The target is a TerB family tellurite resistance protein from Gammaproteobacteria. Its site is mostly helical, with a patch of aromatic and methionine side chains bordered by loops and charged, largely acidic residues.

Target sequence: MTEKEYAIHMIRWINKLGLPDIEPAKRAFFMAKSFWKEGNTENFEAIKNELWLWVDNNGGPRITSERDMVIVRMIMCVASEDVTEVRDMGFFEDLLVSLGFSYDEAYEGTE

Starting minibinder, 64 residues: MTRRERRRLHRRRRRKRRRMYRQVKEAEEEGDEERLAKLLSPDSIRMLLEMFPDLENEEDDEED

Nothing here was measured: every structure and outcome came from computational prediction.

The binder began with two helices against the site. Its basic helix 1 ran from target Met89 and Asp94 toward Tyr103 and Tyr107, while helix 3 lay across target Trp52 and Phe91. The loop before helix 3 met target Glu85. This design served as the first running best.

## Variant 1: positions 17, 41 and 52

Arg17Trp/Ser41Lys/Phe52Val was predicted to bind much more weakly, and no reliable complex emerged. It removed the binder's Arg17 salt bridge to target Asp94, its Ser41 side-chain hydrogen bond to target Glu85, and an aromatic ring against target Phe91. Any of these could have mattered.

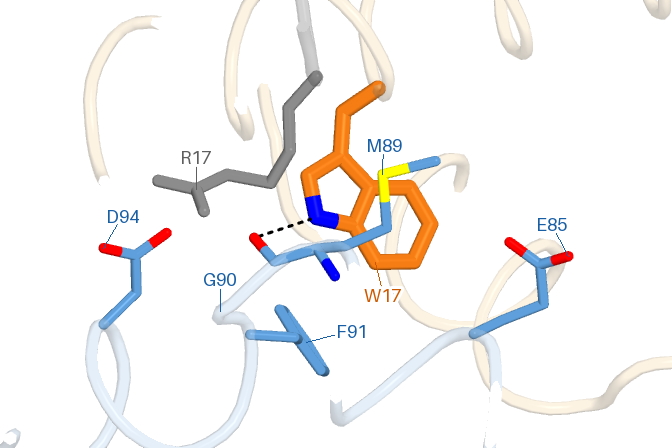
Arg17Trp near target Met89, Phe91 and Asp94, with the old side chain gray, the new one orange and target residues blue. Each close-up shows one of several predicted models, with close polar atoms joined by dashes; the text goes by what most predictions agree on, which may be fewer bonds.

## Variant 2: position 40

Leu40Lys brought a large predicted loss, with no dependable placement of the binder. Leucine had rested against target Glu85. Although lysine might seem a natural partner for glutamate, this loop position probably needed nonpolar bulk more than a complementary charge.

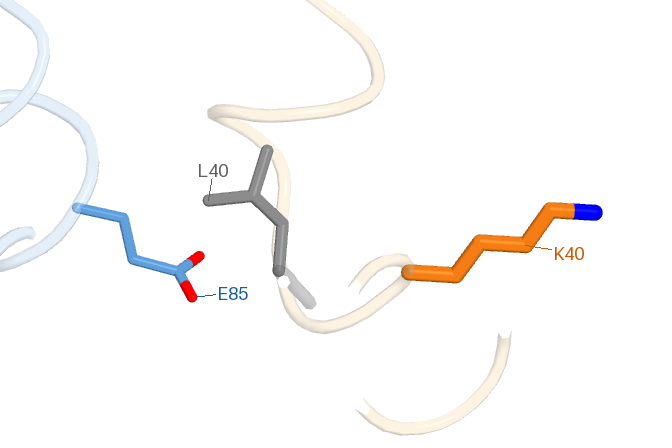
Leu40Lys, laid onto the earlier design's pose, beside target Glu85.

## Variant 3: positions 40 and 51

Leu40Met/Met51Trp was predicted to strengthen binding and became the running best. Binder Met40 kept target Glu85 and reached Met89. In helix 3, tryptophan retained the contacts with target Trp52, Arg73 and Leu95 and added Met76, while binder Asp43 gained a hydrogen bond to target Trp52. Fuller nonpolar packing, from either replacement or both, may explain the gain.

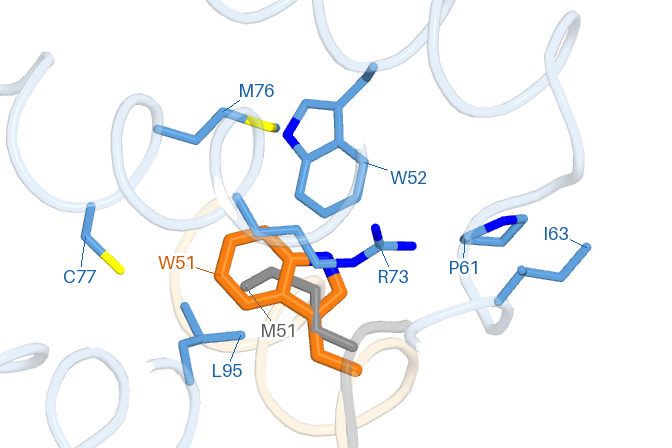
Met51Trp among target Trp52, Arg73, Met76 and Leu95.

## Variant 4: positions 7, 13 and 48

With Arg7Gln/Arg13Ser/Leu48Glu, predicted binding weakened sharply and the complex became uncertain. Binder Arg7 had touched target Tyr103, Arg13 had hydrogen-bonded to the target's Asp88 backbone, and Leu48 had covered target Phe91. A carboxylate against that ring seems costly, though its effect was not isolated.

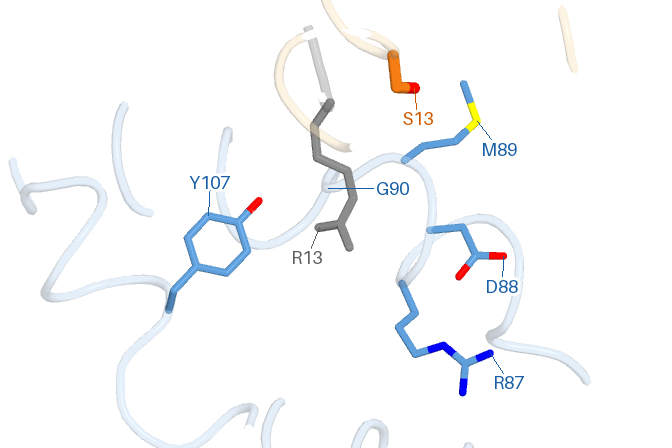
Arg13Ser near target Asp88, Met89 and Tyr107.

## Variant 5: position 44

Ser44Met was predicted to bind more weakly. Methionine reached target Val86 and Phe91 but gave up serine's hydrogen bond to target Glu85, which also lost contact with binder Met40. The added packing apparently could not repay the loss of a small, well-placed hydroxyl.

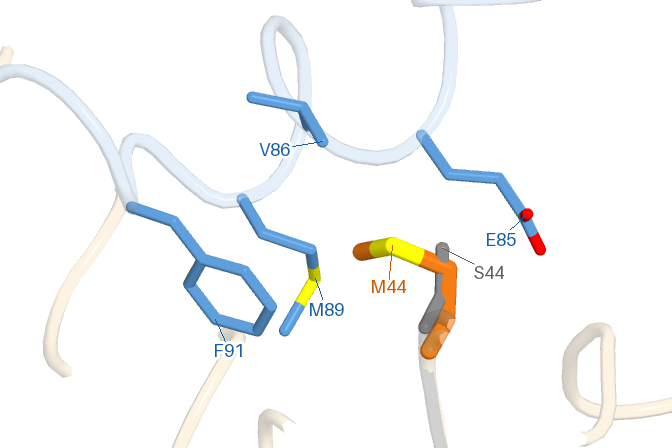
Ser44Met beside target Glu85, Val86 and Phe91.

## Variant 6: position 50

Glu50Ile gave a predicted loss. Isoleucine removed a negative charge close to target Asp56, kept the contact with target Pro61 and added one with target Trp52. All of that looked favorable, so the contacts do not explain the result.

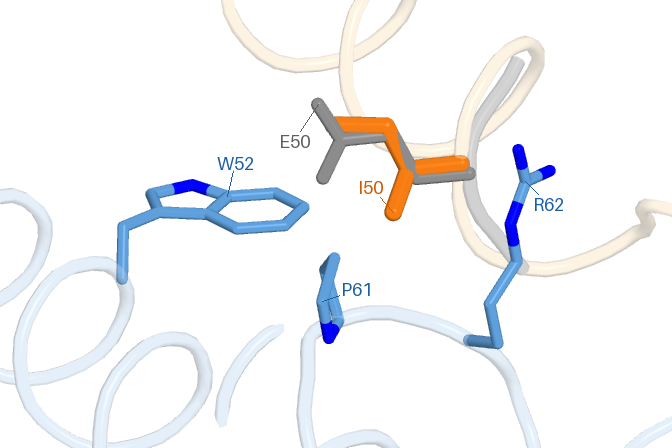
Glu50Ile near target Trp52, Pro61 and Arg62.

## Variant 7: positions 17, 47 and 49

Arg17Gln/Met47Gly/Leu49Met was predicted to weaken binding. Glutamine reduced the salt bridge with target Asp94 to a hydrogen bond, although binder Arg14 picked up a bridge there. Glycine left only a backbone hydrogen bond to target Arg73 where methionine had touched target Trp52, Met76 and Phe91, a likely cost. Binder position 49 hardly engaged the target with either residue.

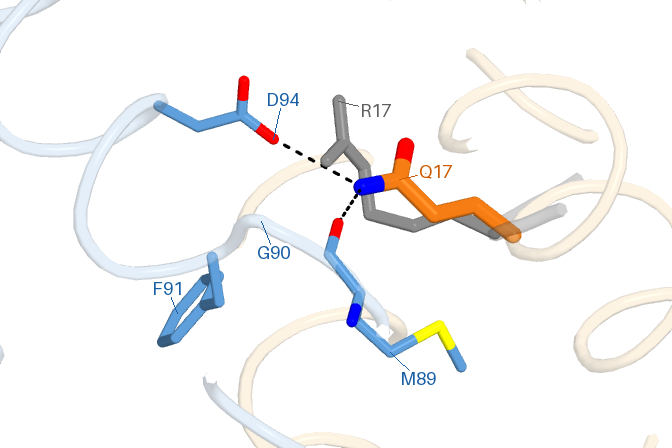
Arg17Gln facing target Met89, Phe91 and Asp94.

## Variant 8: positions 7 and 17

Arg7Tyr/Arg17Lys produced a large predicted gain and was carried forward. Tyrosine took over the contact with target Tyr103, pairing two aromatic side chains. Lysine kept both the hydrogen bond to the target's Met89 backbone and the salt bridge to Asp94, which binder Arg14 now joined. The slimmer lysine may have made room for that neighbor, but the tyrosine could equally deserve credit.

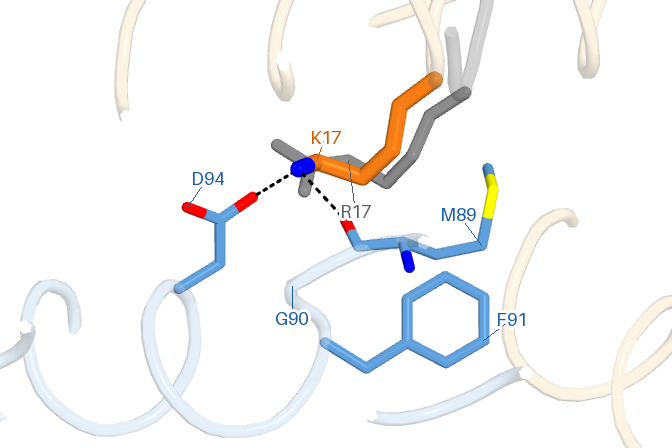
Arg17Lys beside target Met89, Gly90 and Asp94.

## Variant 9: positions 1, 16 and 47

Met1Trp/Lys16Gln/Met47Leu was predicted to bind far more weakly. The binder's first residue lost its backbone hydrogen bond to target Glu111, while Gln16 stayed against target Met89. Leu47 touched target Arg73 instead of Met76, and binder Met40 left target Glu85 and Met89 for Phe91. Branched leucine may have fitted less well than flexible methionine.

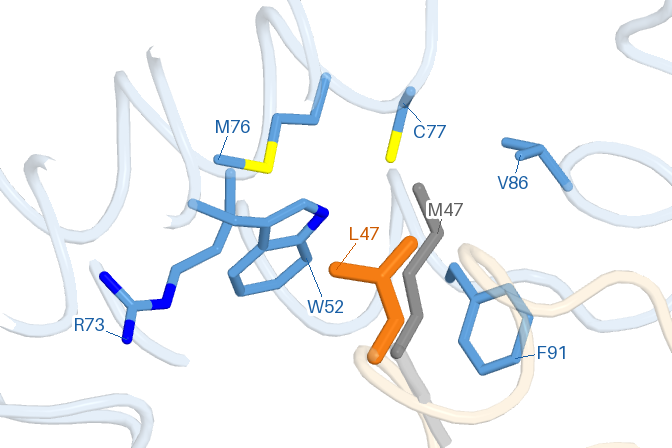
Met47Leu among target Trp52, Arg73, Met76 and Phe91.

## Variant 10: positions 17, 48 and 51

A large predicted loss followed Lys17Arg/Leu48Ile/Trp51Phe. Isoleucine still touched target Phe91, but phenylalanine fell short of target Cys77 and Leu95, both of which tryptophan had reached. With arginine back at 17, binder Arg14 lost its bridge to target Asp94. Both the emptier pocket and the missing bridge could have contributed.

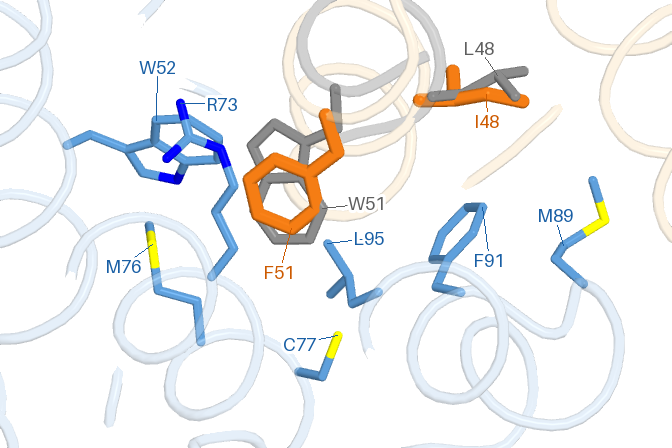
Trp51Phe and Leu48Ile near target Trp52, Cys77, Phe91 and Leu95.

## Variant 11: position 6

Arg6Lys was predicted to bind more tightly, making it the running best. Lysine preserved the salt bridge and backbone hydrogen bond with target Asp104, shifted its other bridge from target Glu111 to Glu108, and touched target Tyr103. With charge unchanged, the benefit presumably came from a better fit along this acidic edge.

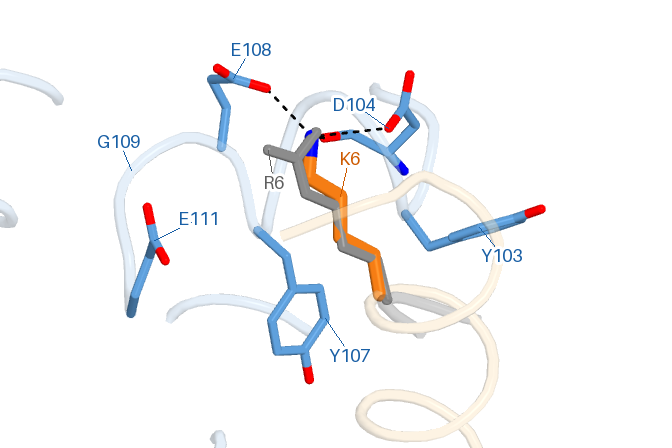
Arg6Lys beside target Asp104, Glu108 and Glu111.

## Variant 12: positions 13 and 14

For Arg13Tyr/Arg14Phe, the prediction was weaker binding. Tyrosine gave up a hydrogen bond to the target's Arg87 backbone but spread across target Asp88, Met89, Gly90 and Tyr107. Phenylalanine found no lasting partner and forfeited the salt bridge to target Asp94, which may have outweighed any benefit from the tyrosine.

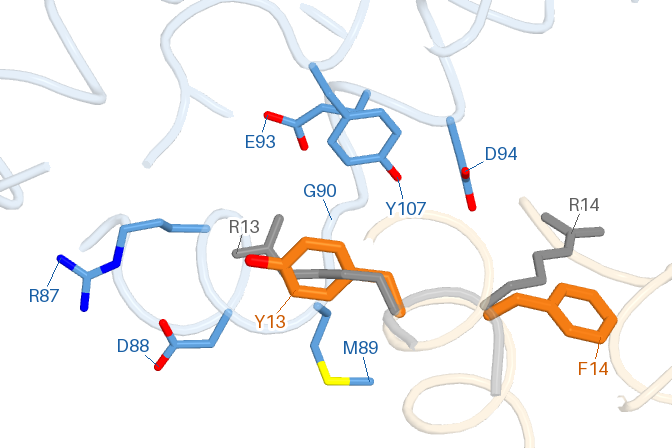
Arg13Tyr and Arg14Phe near target Met89, Asp94 and Tyr107.

## Variant 13: positions 6, 13 and 40

Lys6Tyr/Arg13Met/Met40Leu was predicted to weaken binding greatly and yielded no trustworthy arrangement. It removed the binder's Lys6 bridges to target Asp104 and Glu108, its Arg13 hydrogen bond to the target's Arg87 backbone, and the methionine that reached target Met89. Without a settled complex, their shares could not be judged.

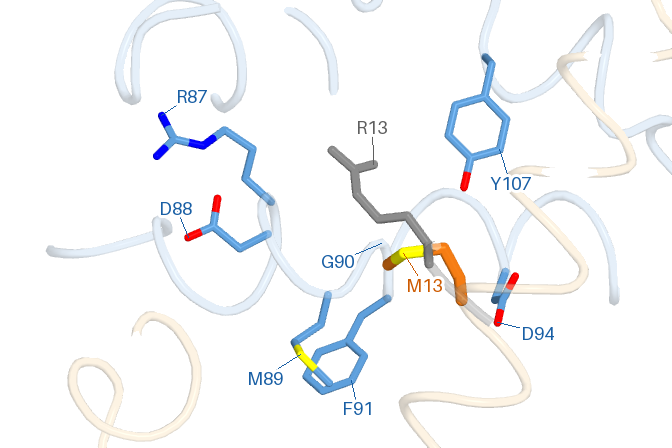
Arg13Met, laid onto the earlier design's pose, near target Arg87, Met89 and Tyr107.

## Variant 14: positions 13 and 20

Arg13His/Met20Glu left predicted binding essentially unchanged and was not kept. Histidine traded the hydrogen bond to the target's Arg87 backbone for bonds to its Asp88 backbone and Tyr107. Glutamate still touched target Met89, as methionine had. Both positions seemed tolerant, unless opposing effects cancelled.

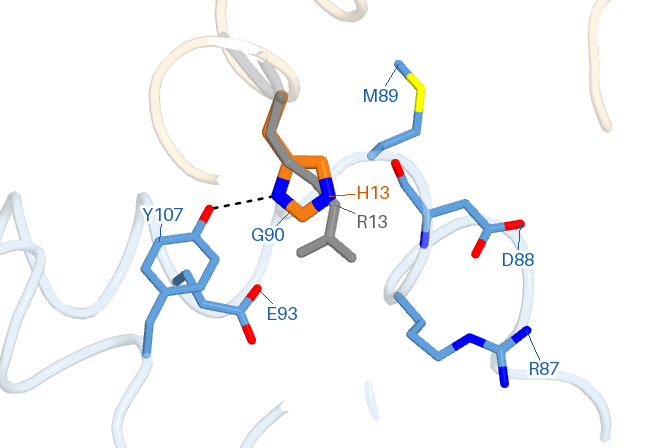
Arg13His between target Asp88, Met89 and Tyr107.

## Variant 15: positions 41 and 48

Ser41Gly/Leu48Gln was predicted to bind much more weakly. Glycine lost both side-chain and backbone hydrogen bonding to target Glu85, and neighboring binder Met40 let go of target Glu85 and Met89, suggesting a loosened loop. Glutamine remained against target Phe91, but a polar amide was probably a poor cover for that ring.

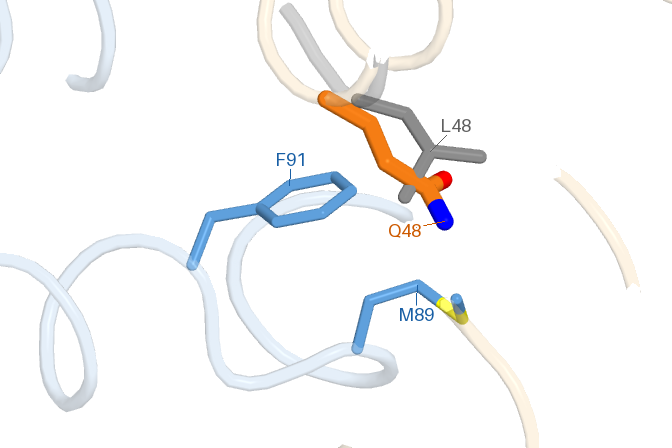
Leu48Gln beside target Met89 and Phe91.

## Variant 16: positions 40 and 46

Met40Phe/Arg46Tyr caused a steep predicted loss. Phenylalanine kept target Glu85 and Met89 and added Phe91. Tyrosine stayed against target Trp52 but could not replace arginine's salt bridge to target Asp56, and binder Asp43 lost its hydrogen bond to target Trp52. These polar links may have been worth more than the extra aromatic contact.

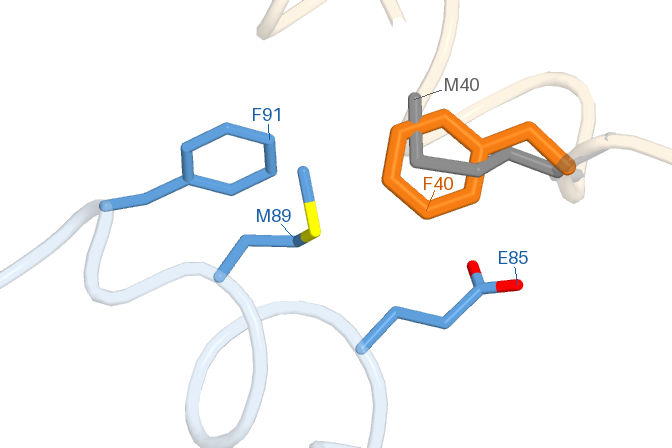
Met40Phe near target Glu85, Met89 and Phe91.

## Variant 17: positions 7 and 17

Predicted binding fell sharply with Tyr7Arg/Lys17Arg, which restored both original arginines. Binder Arg7 still touched target Tyr103, and Arg17 even added a hydrogen bond to the target's Gly90 backbone, yet binder Arg14 again lost target Asp94. This supported the value of the tyrosine and lysine together without separating them.

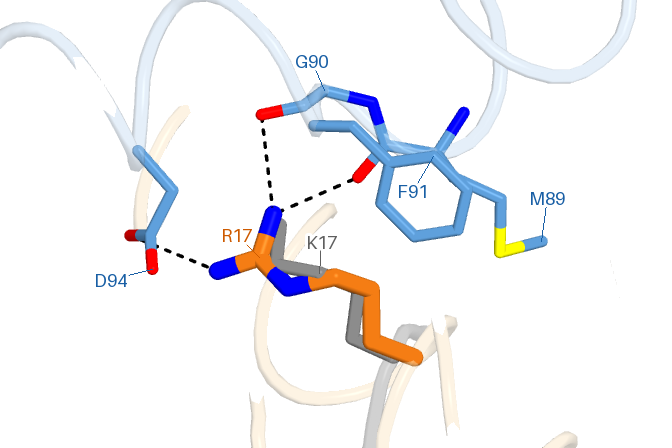
Lys17Arg facing target Met89, Gly90 and Asp94.

## Variant 18: positions 6, 13 and 50

Lys6Gly/Arg13Phe/Glu50Asp was predicted to bind more tightly and became the running best. Glycine surrendered lysine's salt bridges, but binder Met1 settled against target Asp104 and Glu108. Phenylalanine covered target Asp88, Met89, Gly90 and Tyr107, as tyrosine had, this time with binder Arg14 retained. The shorter aspartate touched target Pro61 and no longer crowded the like charge of target Asp56. Each could have helped.

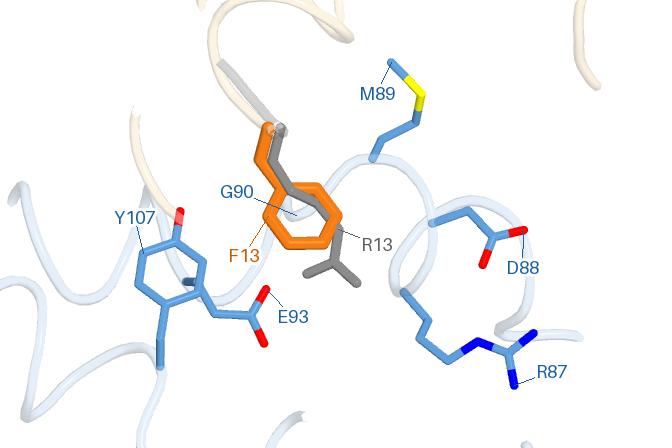
Arg13Phe against target Asp88, Met89, Gly90 and Tyr107.

## Variant 19: position 53

Pro53Asn led to a large predicted loss. Proline, in binder helix 4, had only grazed target Arg62 and Ile63, and asparagine likewise skimmed target Pro61 and Arg62. Far away, binder Met1 lost target Asp104 and Glu108. The local contacts explain little; proline's rigidity may have held the binder in shape.

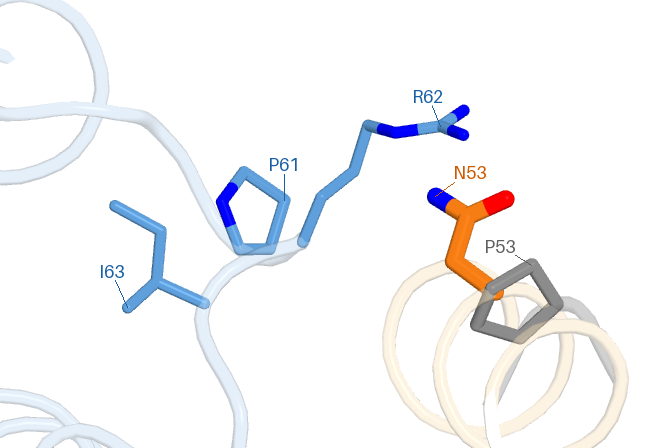
Pro53Asn near target Pro61, Arg62 and Ile63.

## What the target wants from a binder

Variant 18 was the best design overall. It carried Arg6Gly/Arg7Tyr/Arg13Phe/Arg17Lys/Leu40Met/Glu50Asp/Met51Trp, had a confidently modelled interface, and was predicted to bind far more tightly than the start.

Final sequence: MTRREGYRLHRRFRRKKRRMYRQVKEAEEEGDEERLAKLMSPDSIRMLLDWFPDLENEEDDEED

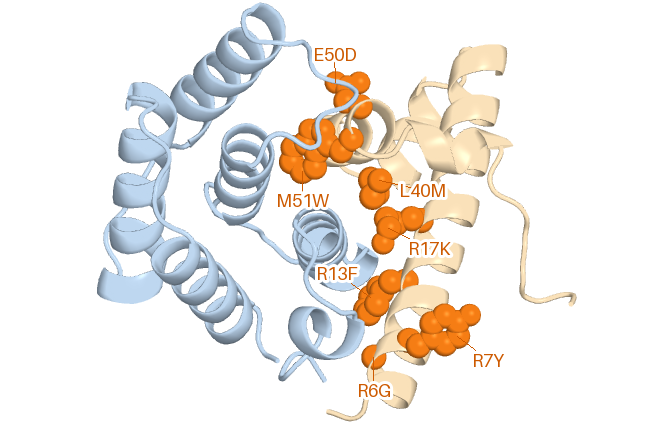
The whole final complex, with the target pale blue, the binder pale orange and side chains that differ from the start as orange spheres.

The predictions favored a nonpolar center: binder Met47, Leu48, Trp51 and Phe52 over the patch formed by target Trp52, Met76, Phe91 and Leu95, with binder Met40 reaching target Met89. Along helix 1, they favored aromatic residues at 7 and 13 against target Tyr103 and Tyr107, and Lys17 with Arg14 at target Asp94. Most of these preferences rested on combined replacements.

Around that center, the favored designs kept small hydroxyl side chains at binder 41 and 44 for target Glu85, Arg46 for target Asp56, an acidic residue at 50 and proline at 53. Binder position 6 did better with lysine than arginine, and accepted glycine alongside other changes.

Single replacements argued against lysine at binder 40, methionine at 44, isoleucine at 50 and asparagine at 53. Combined ones cautioned against polar residues at 48 and smaller ones at 47 or 51. Extra nonpolar contact was generally not predicted to pay when it cost a polar link to target Glu85, Asp56 or Asp94.